# Shaping a minibinder against an archaeal Roadblock/LAMTOR2 protein

The target is a Roadblock/LAMTOR2 domain-containing protein from Archaea. Its binding site combines a largely hydrophobic helical surface with the exposed edge of a β-sheet.

Target sequence: MRGEIVSEIASVEGVLWSAITSNEGFVEEVRGAPAKFLESTASLLPTMIESVGPILSNVNLGEQNMVTIIGENGSIAISRINLQYSLVTQMDEGANLGLIRRFMSESVDRLRPIMN

The 68-residue binder has a helix and three strands. Starting sequence: MIEIPLDPELRAQVETLAERVRAVAASLGIIDPDAPEPEDLEVDIEVEDGTLIIEIEADEIRVFFEPN

The two are predicted to dock like this:
Amino acid sequence: MRGEIVSEIASVEGVLWSAITSNEGFVEEVRGAPAKFLESTASLLPTMIESVGPILSNVNLGEQNMVTIIGENGSIAISRINLQYSLVTQMDEGANLGLIRRFMSESVDRLRPIMN
Amino acid sequence: MIEIPLDPELRAQVETLAERVRAVAASLGIIDPDAPEPEDLEVDIEVEDGTLIIEIEADEIRVFFEPN
């Protein structure tokens, strides 16, 4: 069930892989062609996301539920499912970022009631 | 577009976040993992339409923190 939702995202043109990661840094689900260092990268994500909290307070912004990192060779999007899990998708340069971010938002809405 | 002045505490927080973002990007190959580490990341922050935007000029990385 959750694997099917992740697989649907991984099937979108331009998506290299999609995964569910935990706030403890573990990969719970993955579909597509995951990066070589996915597991070590997943361990970095909770700390990175936590680092933004003080900045958001400083600039009077509320909670942020999607993070997009865009670089020379593509991008990664991270959408929060709940306090324990996040949905993570890596995309190549040619991907339709807006479409993929929308799919991720819809997928998170479907995942949230079935993740504890 | 609103540019945010960086007092020393905010600057330190932004630089910490930028280092962590860079580590993730390099690990996934989103930036060239062989690129030399810059001595100064040259970080700017902006807020637009409720989105926090962070630019790491040295690596041409843009990060968007968005509400739902």

At the start, the binder's helix lies along the target's L44, M48 and I55, while its third strand pairs with the target's edge strand, N65 to I70. Each trial applies one or more swaps to the running best. All structures and outcomes are computed, and none is confirmed by experiment.

## The sheet edge and the helix face

Trial 1. Should N68D be made, recognition of the target is predicted to continue about unaltered. The binder's last residue loses its hydrogen bond to target N65 but still rests against it, which suggests that this terminal bond contributes little. The starting design remains the running best.

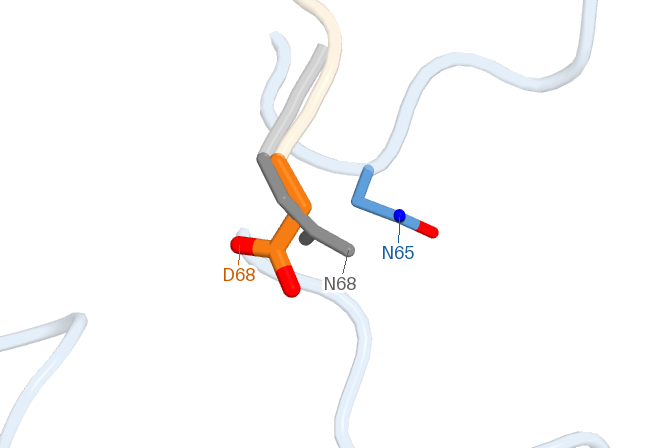
N68D beside target N65, with the old side chain in gray, the new one in orange and the target's residues in blue. In every panel, a dashed line is a polar contact in that particular model; the description keeps to bonds found in a majority of the models.

Trial 2. Following A25Y+R62K, the modelled complex is less stable. The tyrosine hydrogen-bonds to the backbone of target I69, G71 and G74, and K62 keeps the backbone pairing with target I70. However, binder L10, L17 and L28 each lose hydrophobic packing, perhaps because a bulky ring in place of alanine unsettles the helix. Both swaps are dropped.

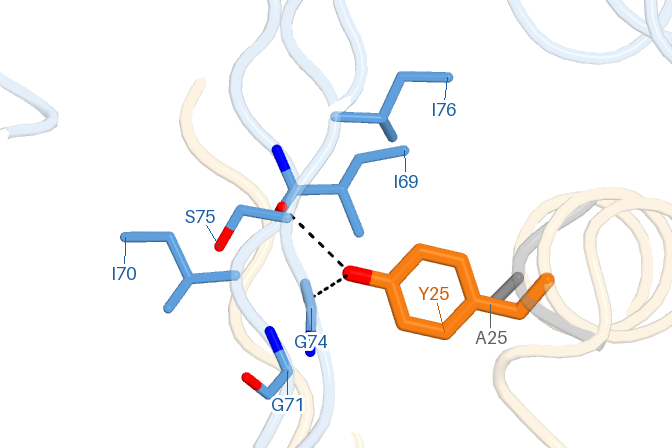
A25Y near target I69, G71 and G74.

Trial 3. Predicted binding after L17F is on par with that of the running best. The ring keeps leucine's contacts with target M48, V52 and I55, though not S51. This patch seems to accept either hydrophobic side chain without rewarding the larger, and leucine stays.

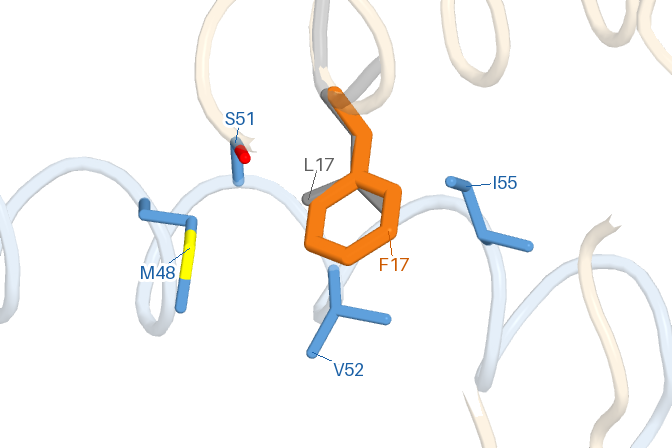
L17F among target M48, S51, V52 and I55.

Trial 4. The V21A+P67L variant is predicted to engage the target less strongly than the running best does. Alanine still touches target I69 but no longer reaches M48, while binder L67 gains target L61. Thinner packing under the helix is a plausible cost, though either swap could be responsible. Neither is kept.

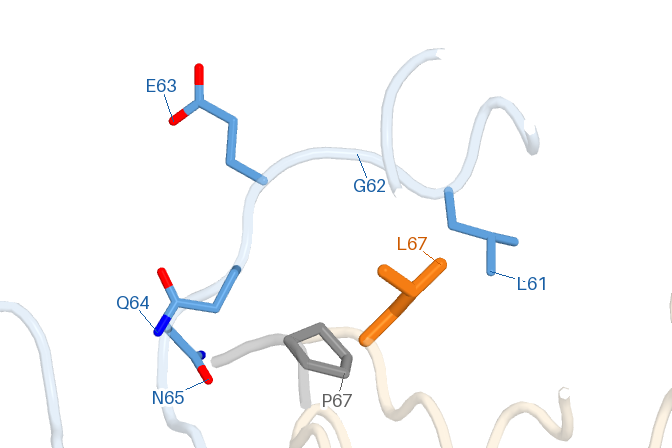
P67L beside target L61 to N65.

Trial 5. Should R62E be made, recognition is expected to stay much the same. Both residues pair with target I70 through the backbone, which likely explains why reversing the charge matters so little. Arginine stays.

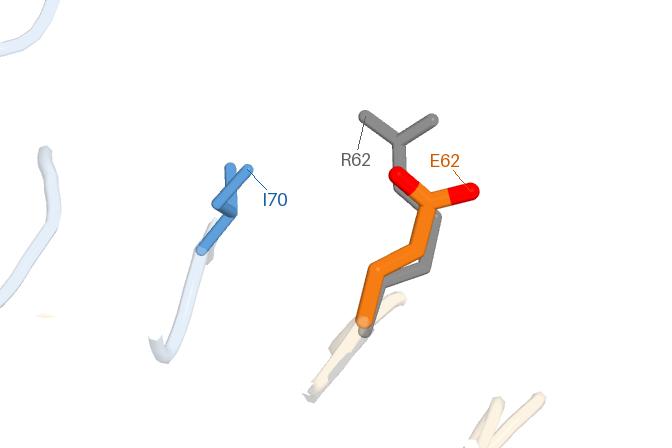
R62E opposite target I70.

## The helix tip and the neighbouring strands

Trial 6. Following I30S+P67L, the predicted complex is far less stable. Binder I30 packs along target G71, G74, S75 and I76. Serine keeps the backbone bonds to target E72 and N73 and adds hydrogen bonds, but packs only on I76. Binder L67 reaches target L56 and L61. The drop exceeds that of the earlier pair containing P67L, hinting that polar bonds replace isoleucine's bulk poorly. The pair is discarded.

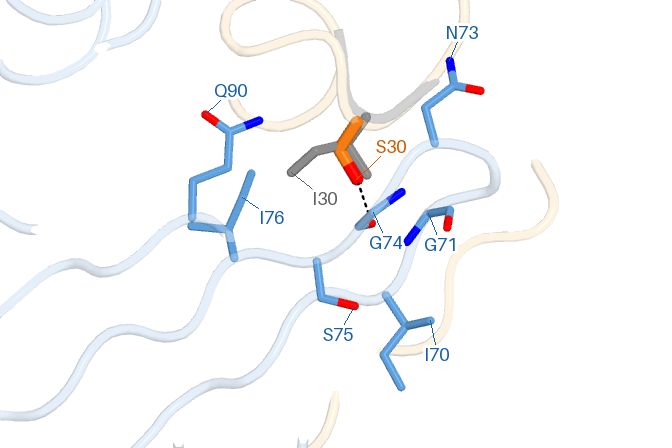
I30S near target G71, N73, G74 and I76.

Trial 7. Predicted binding after L28R+I30E is far worse than that of the running best. Binder L28 normally nestles against target W17, T41 and I76, the last of which binder I30 also covers. The variant cannot be placed reliably on the target, so its contacts are unknown. Burying charges in this nonpolar patch is probably costly, and both original residues stay.

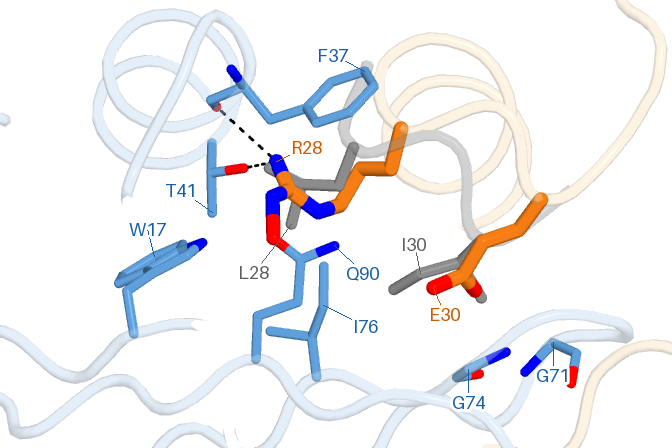
L28R+I30E with target W17, T41, G71, G74 and I76.

Trial 8. The V47Y+R62I variant is computed to engage the target less strongly. Tyrosine keeps target L61 but loses V59, and isoleucine packs on target I70 without the former backbone bonding. Either loss could matter, although the tolerated R62E suggests that arginine itself is dispensable. Neither swap is retained.

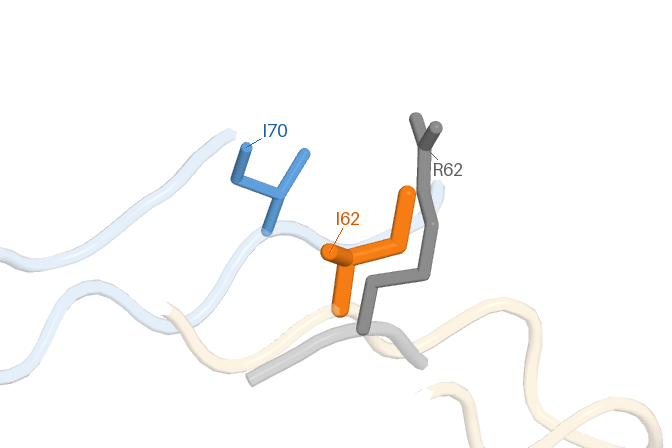
R62I against target I70.

Trial 9. Should L28T+G50P be made, recognition is predicted to deteriorate. Threonine keeps target T41 and the backbone bond to Q90 but loses W17 and I76, while binder position 50 only grazes the target in either form. The result fits a need for a sizeable hydrophobe at the helix tip, though proline might also strain the second strand. The pair is dropped.

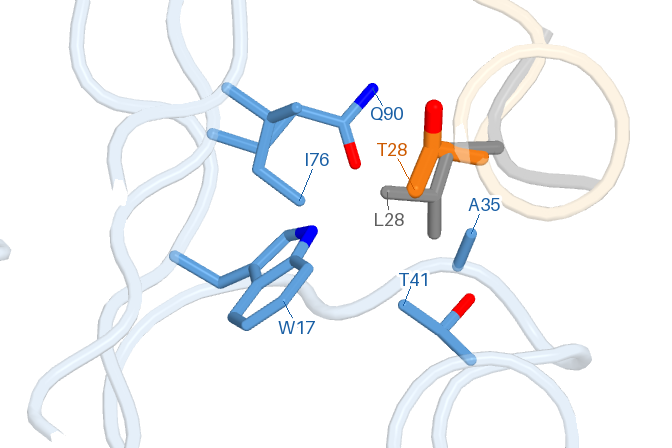
L28T near target W17, T41, I76 and Q90.

## The middle of the helix, the sheet and the connecting loop

Trial 10. Following V14T+R20Y, the modelled complex is more stable. Tyrosine trades arginine's hydrogen bonds to target T47 and S51 for packing across T47, M48 and S51, while threonine makes only glancing contact with target I55. A ring may suit this uncharged surface better than a flexible, charged chain, but the two swaps are not tested apart. Together they form the new running best.

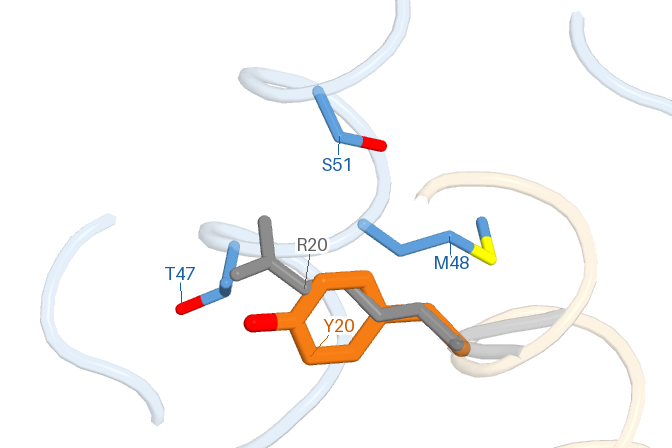
R20Y over target T47, M48 and S51.

Trial 11. Predicted binding after I61W is worse than that of the running best. Isoleucine just brushes target I69 and I70, tryptophan brushes only I70, and binder V24 loses target T41. These small changes do not explain the decline, and isoleucine stays.

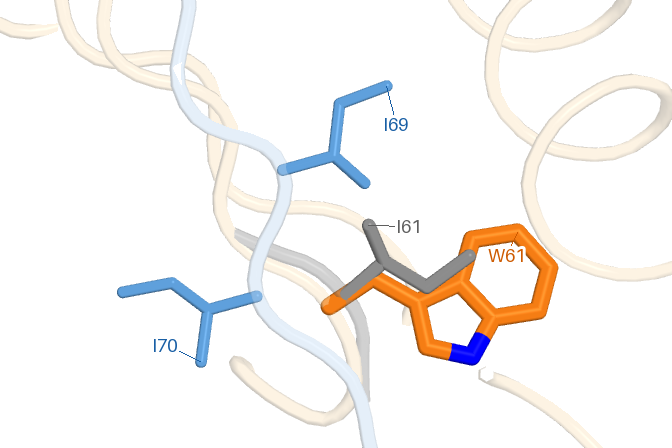
I61W near target I69 and I70.

Trial 12. The R62S+P67Y variant is expected to engage the target less strongly. Serine preserves the backbone pairing with target I70, and tyrosine adds packing on target L61, E63 and Q64. Meanwhile, binder L10, Q13 and V47 lose contacts along the target's helix. Every replacement of P67 has come in a poorer design, though never alone, so the proline may help shape the strand's end. Both swaps are set aside.

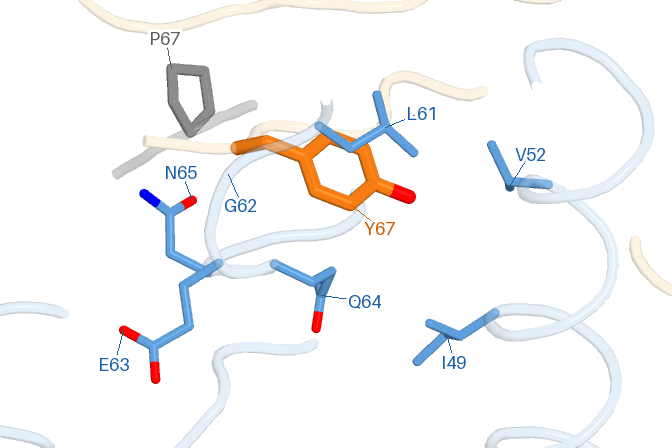
P67Y beside target L61, E63 and Q64.

Trial 13. Should D40P be made, recognition is predicted to improve greatly. Aspartate has no lasting contact with the target, and proline only skims target I70, G71 and E72, yet the pose shifts. The binder's first strand now takes over from the third at the target's sheet edge. Binder E42, D44 and E46 form backbone bonds with target I70, T68 and N65/M66 respectively, and D44 makes a salt bridge with target R101.

Proline restricts backbone rotation, so it may set the loop before the first strand in a shape that favors this pairing. D40P joins V14T+R20Y in the running best.

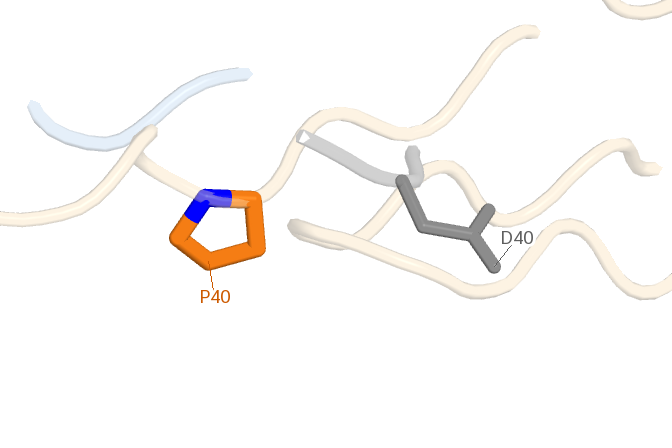
D40P with the old binder laid onto the new pose, and no target residue close enough to be drawn.

## Along the helix and across the sheet

Trial 14. Following V24R, the computed complex is about equally stable. Valine touches target L44, L45, M48 and I69, whereas arginine keeps only L44, and binder S27 loses its hydrogen bond to target T41. The contacts do not explain why this costs so little. Valine is retained.

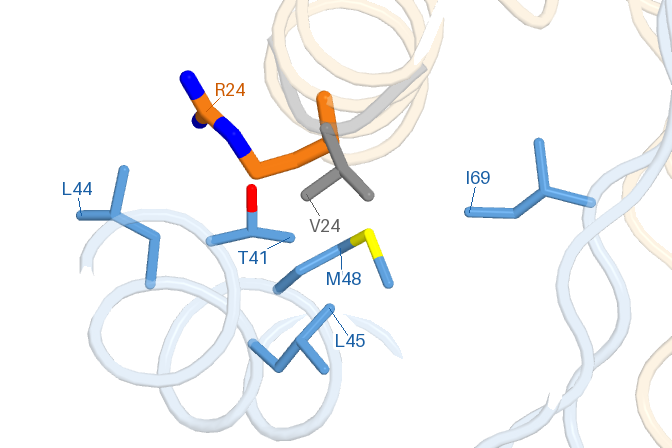
V24R near target L44, L45, M48 and I69.

Trial 15. Predicted binding after S27F+D44L is on par with that of the running best. Phenylalanine exchanges the hydrogen bond to target T41 for packing on F37 and S40. Leucine gives up the salt bridge to target R101, keeps the backbone pairing with T68, and packs on T68 and I70. New packing may offset the lost polar bonds, and the running best is unchanged.

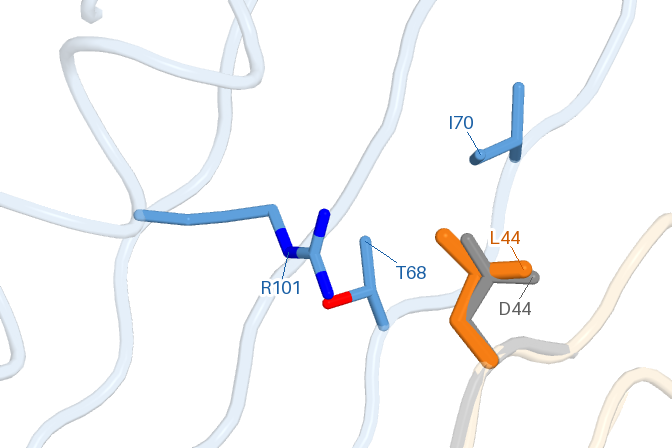
D44L beside target T68, I70 and R101.

Trial 16. The Q13V variant is predicted to engage the target about as strongly as the running best does. Valine still packs on target P54 and I55 but cannot hydrogen-bond to N58, so that bond appears dispensable. Glutamine stays.

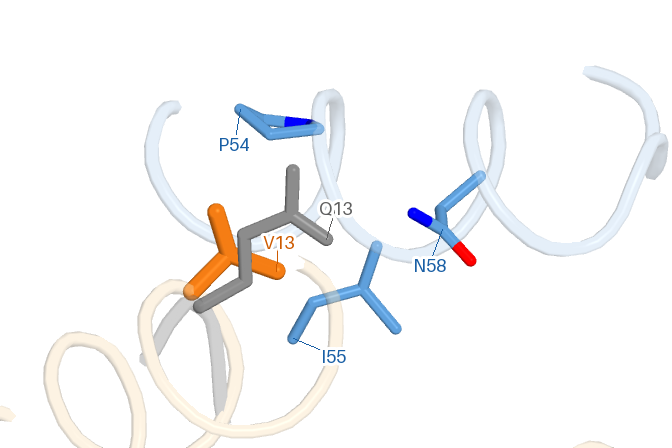
Q13V near target P54, I55 and N58.

Trial 17. Should E9Y+E48N be made, recognition is expected to hold steady. Binder position 9 remains at the fringe of target N58, while asparagine gains a hydrogen bond to target N65. Such peripheral bonds compete with water, which may limit their value. Neither swap is adopted.

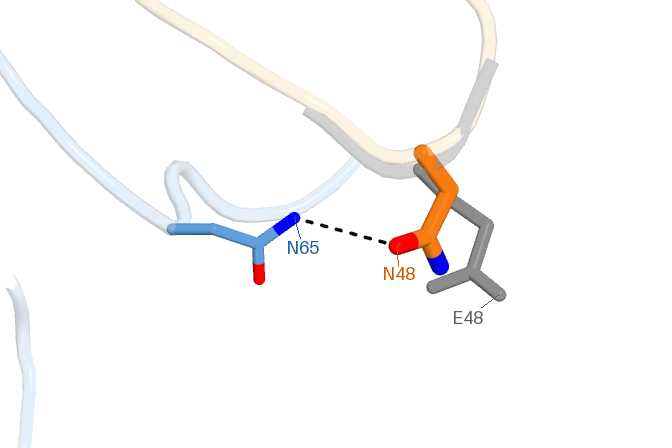
E48N beside target N65.

Trial 18. Following E9D+Y20L, the modelled complex is about as stable as before. Aspartate, like glutamate, hardly meets target N58. Leucine keeps target T47 and M48 but loses S51, suggesting that nonpolar cover here need not be aromatic. The running best stands.

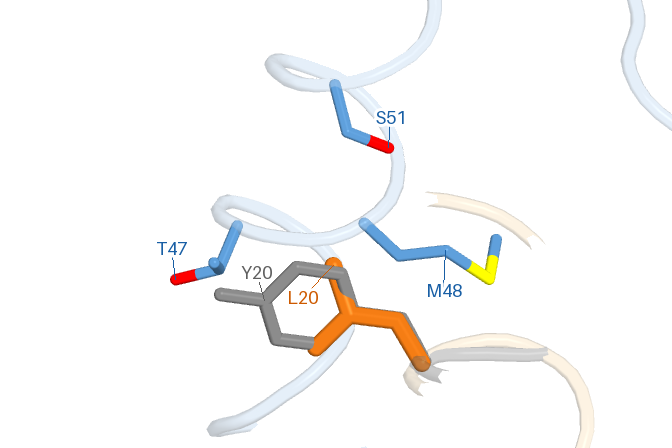
Y20L over target T47, M48 and S51.

Trial 19. Predicted binding after Q13L+I45Y is far worse than that of the running best. Leucine keeps target P54 and I55 and loses the bond to N58, just as the tolerated valine does. Binder I45 sits against target V52, L56 and V67, whereas tyrosine finds no stable contact. The pose shifts, and binder E42 loses its backbone pairing with target I70. An oversized ring at position 45 is the likelier cause, though it is not tested alone. Both swaps are rejected.

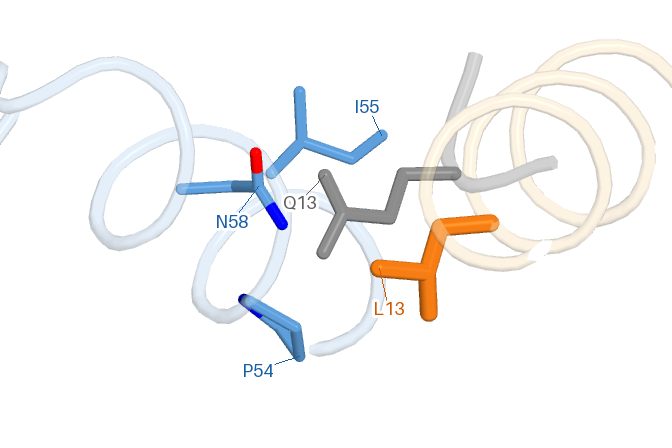
Q13L near target P54, I55 and N58.

## What this target wants

The best design overall is that of trial 13, carrying V14T+R20Y+D40P. It is predicted to bind far better than the start, with a confidently modelled interface.

Final sequence: MIEIPLDPELRAQTETLAEYVRAVAASLGIIDPDAPEPEPLEVDIEVEDGTLIIEIEADEIRVFFEPN

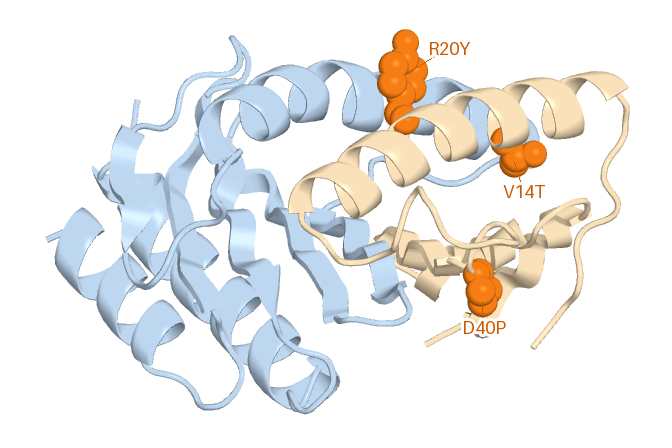
The whole final complex, with the target in pale blue, the binder in pale orange and the side chains that differ from the start as orange spheres.

The predictions favor a binder that extends the target's sheet while covering the hydrophobic surface beside it. Binder positions 42, 44 and 46 supply backbone pairing, with proline at 40 in the preceding loop. Binder I45 offers a compact, branched hydrophobe to target V52, L56 and V67.

On the binder's helix, the predictions favor hydrophobic side chains at 17 and 21, facing target V52, I55, M48 and I69, and tyrosine or leucine at 20, over target T47 and M48. Binder L28 and I30 are best left large and nonpolar around target I76. Positions 9, 13, 24, 27 and 48 appear more permissive, as does the side chain at 44.

The changes to avoid, mostly inferred from paired swaps, are charged or small polar residues at binder positions 28 and 30, a smaller residue at 21, and bulky rings at 25, 45, 47 or 61. Extra hydrogen bonds at the rim bring little predicted benefit.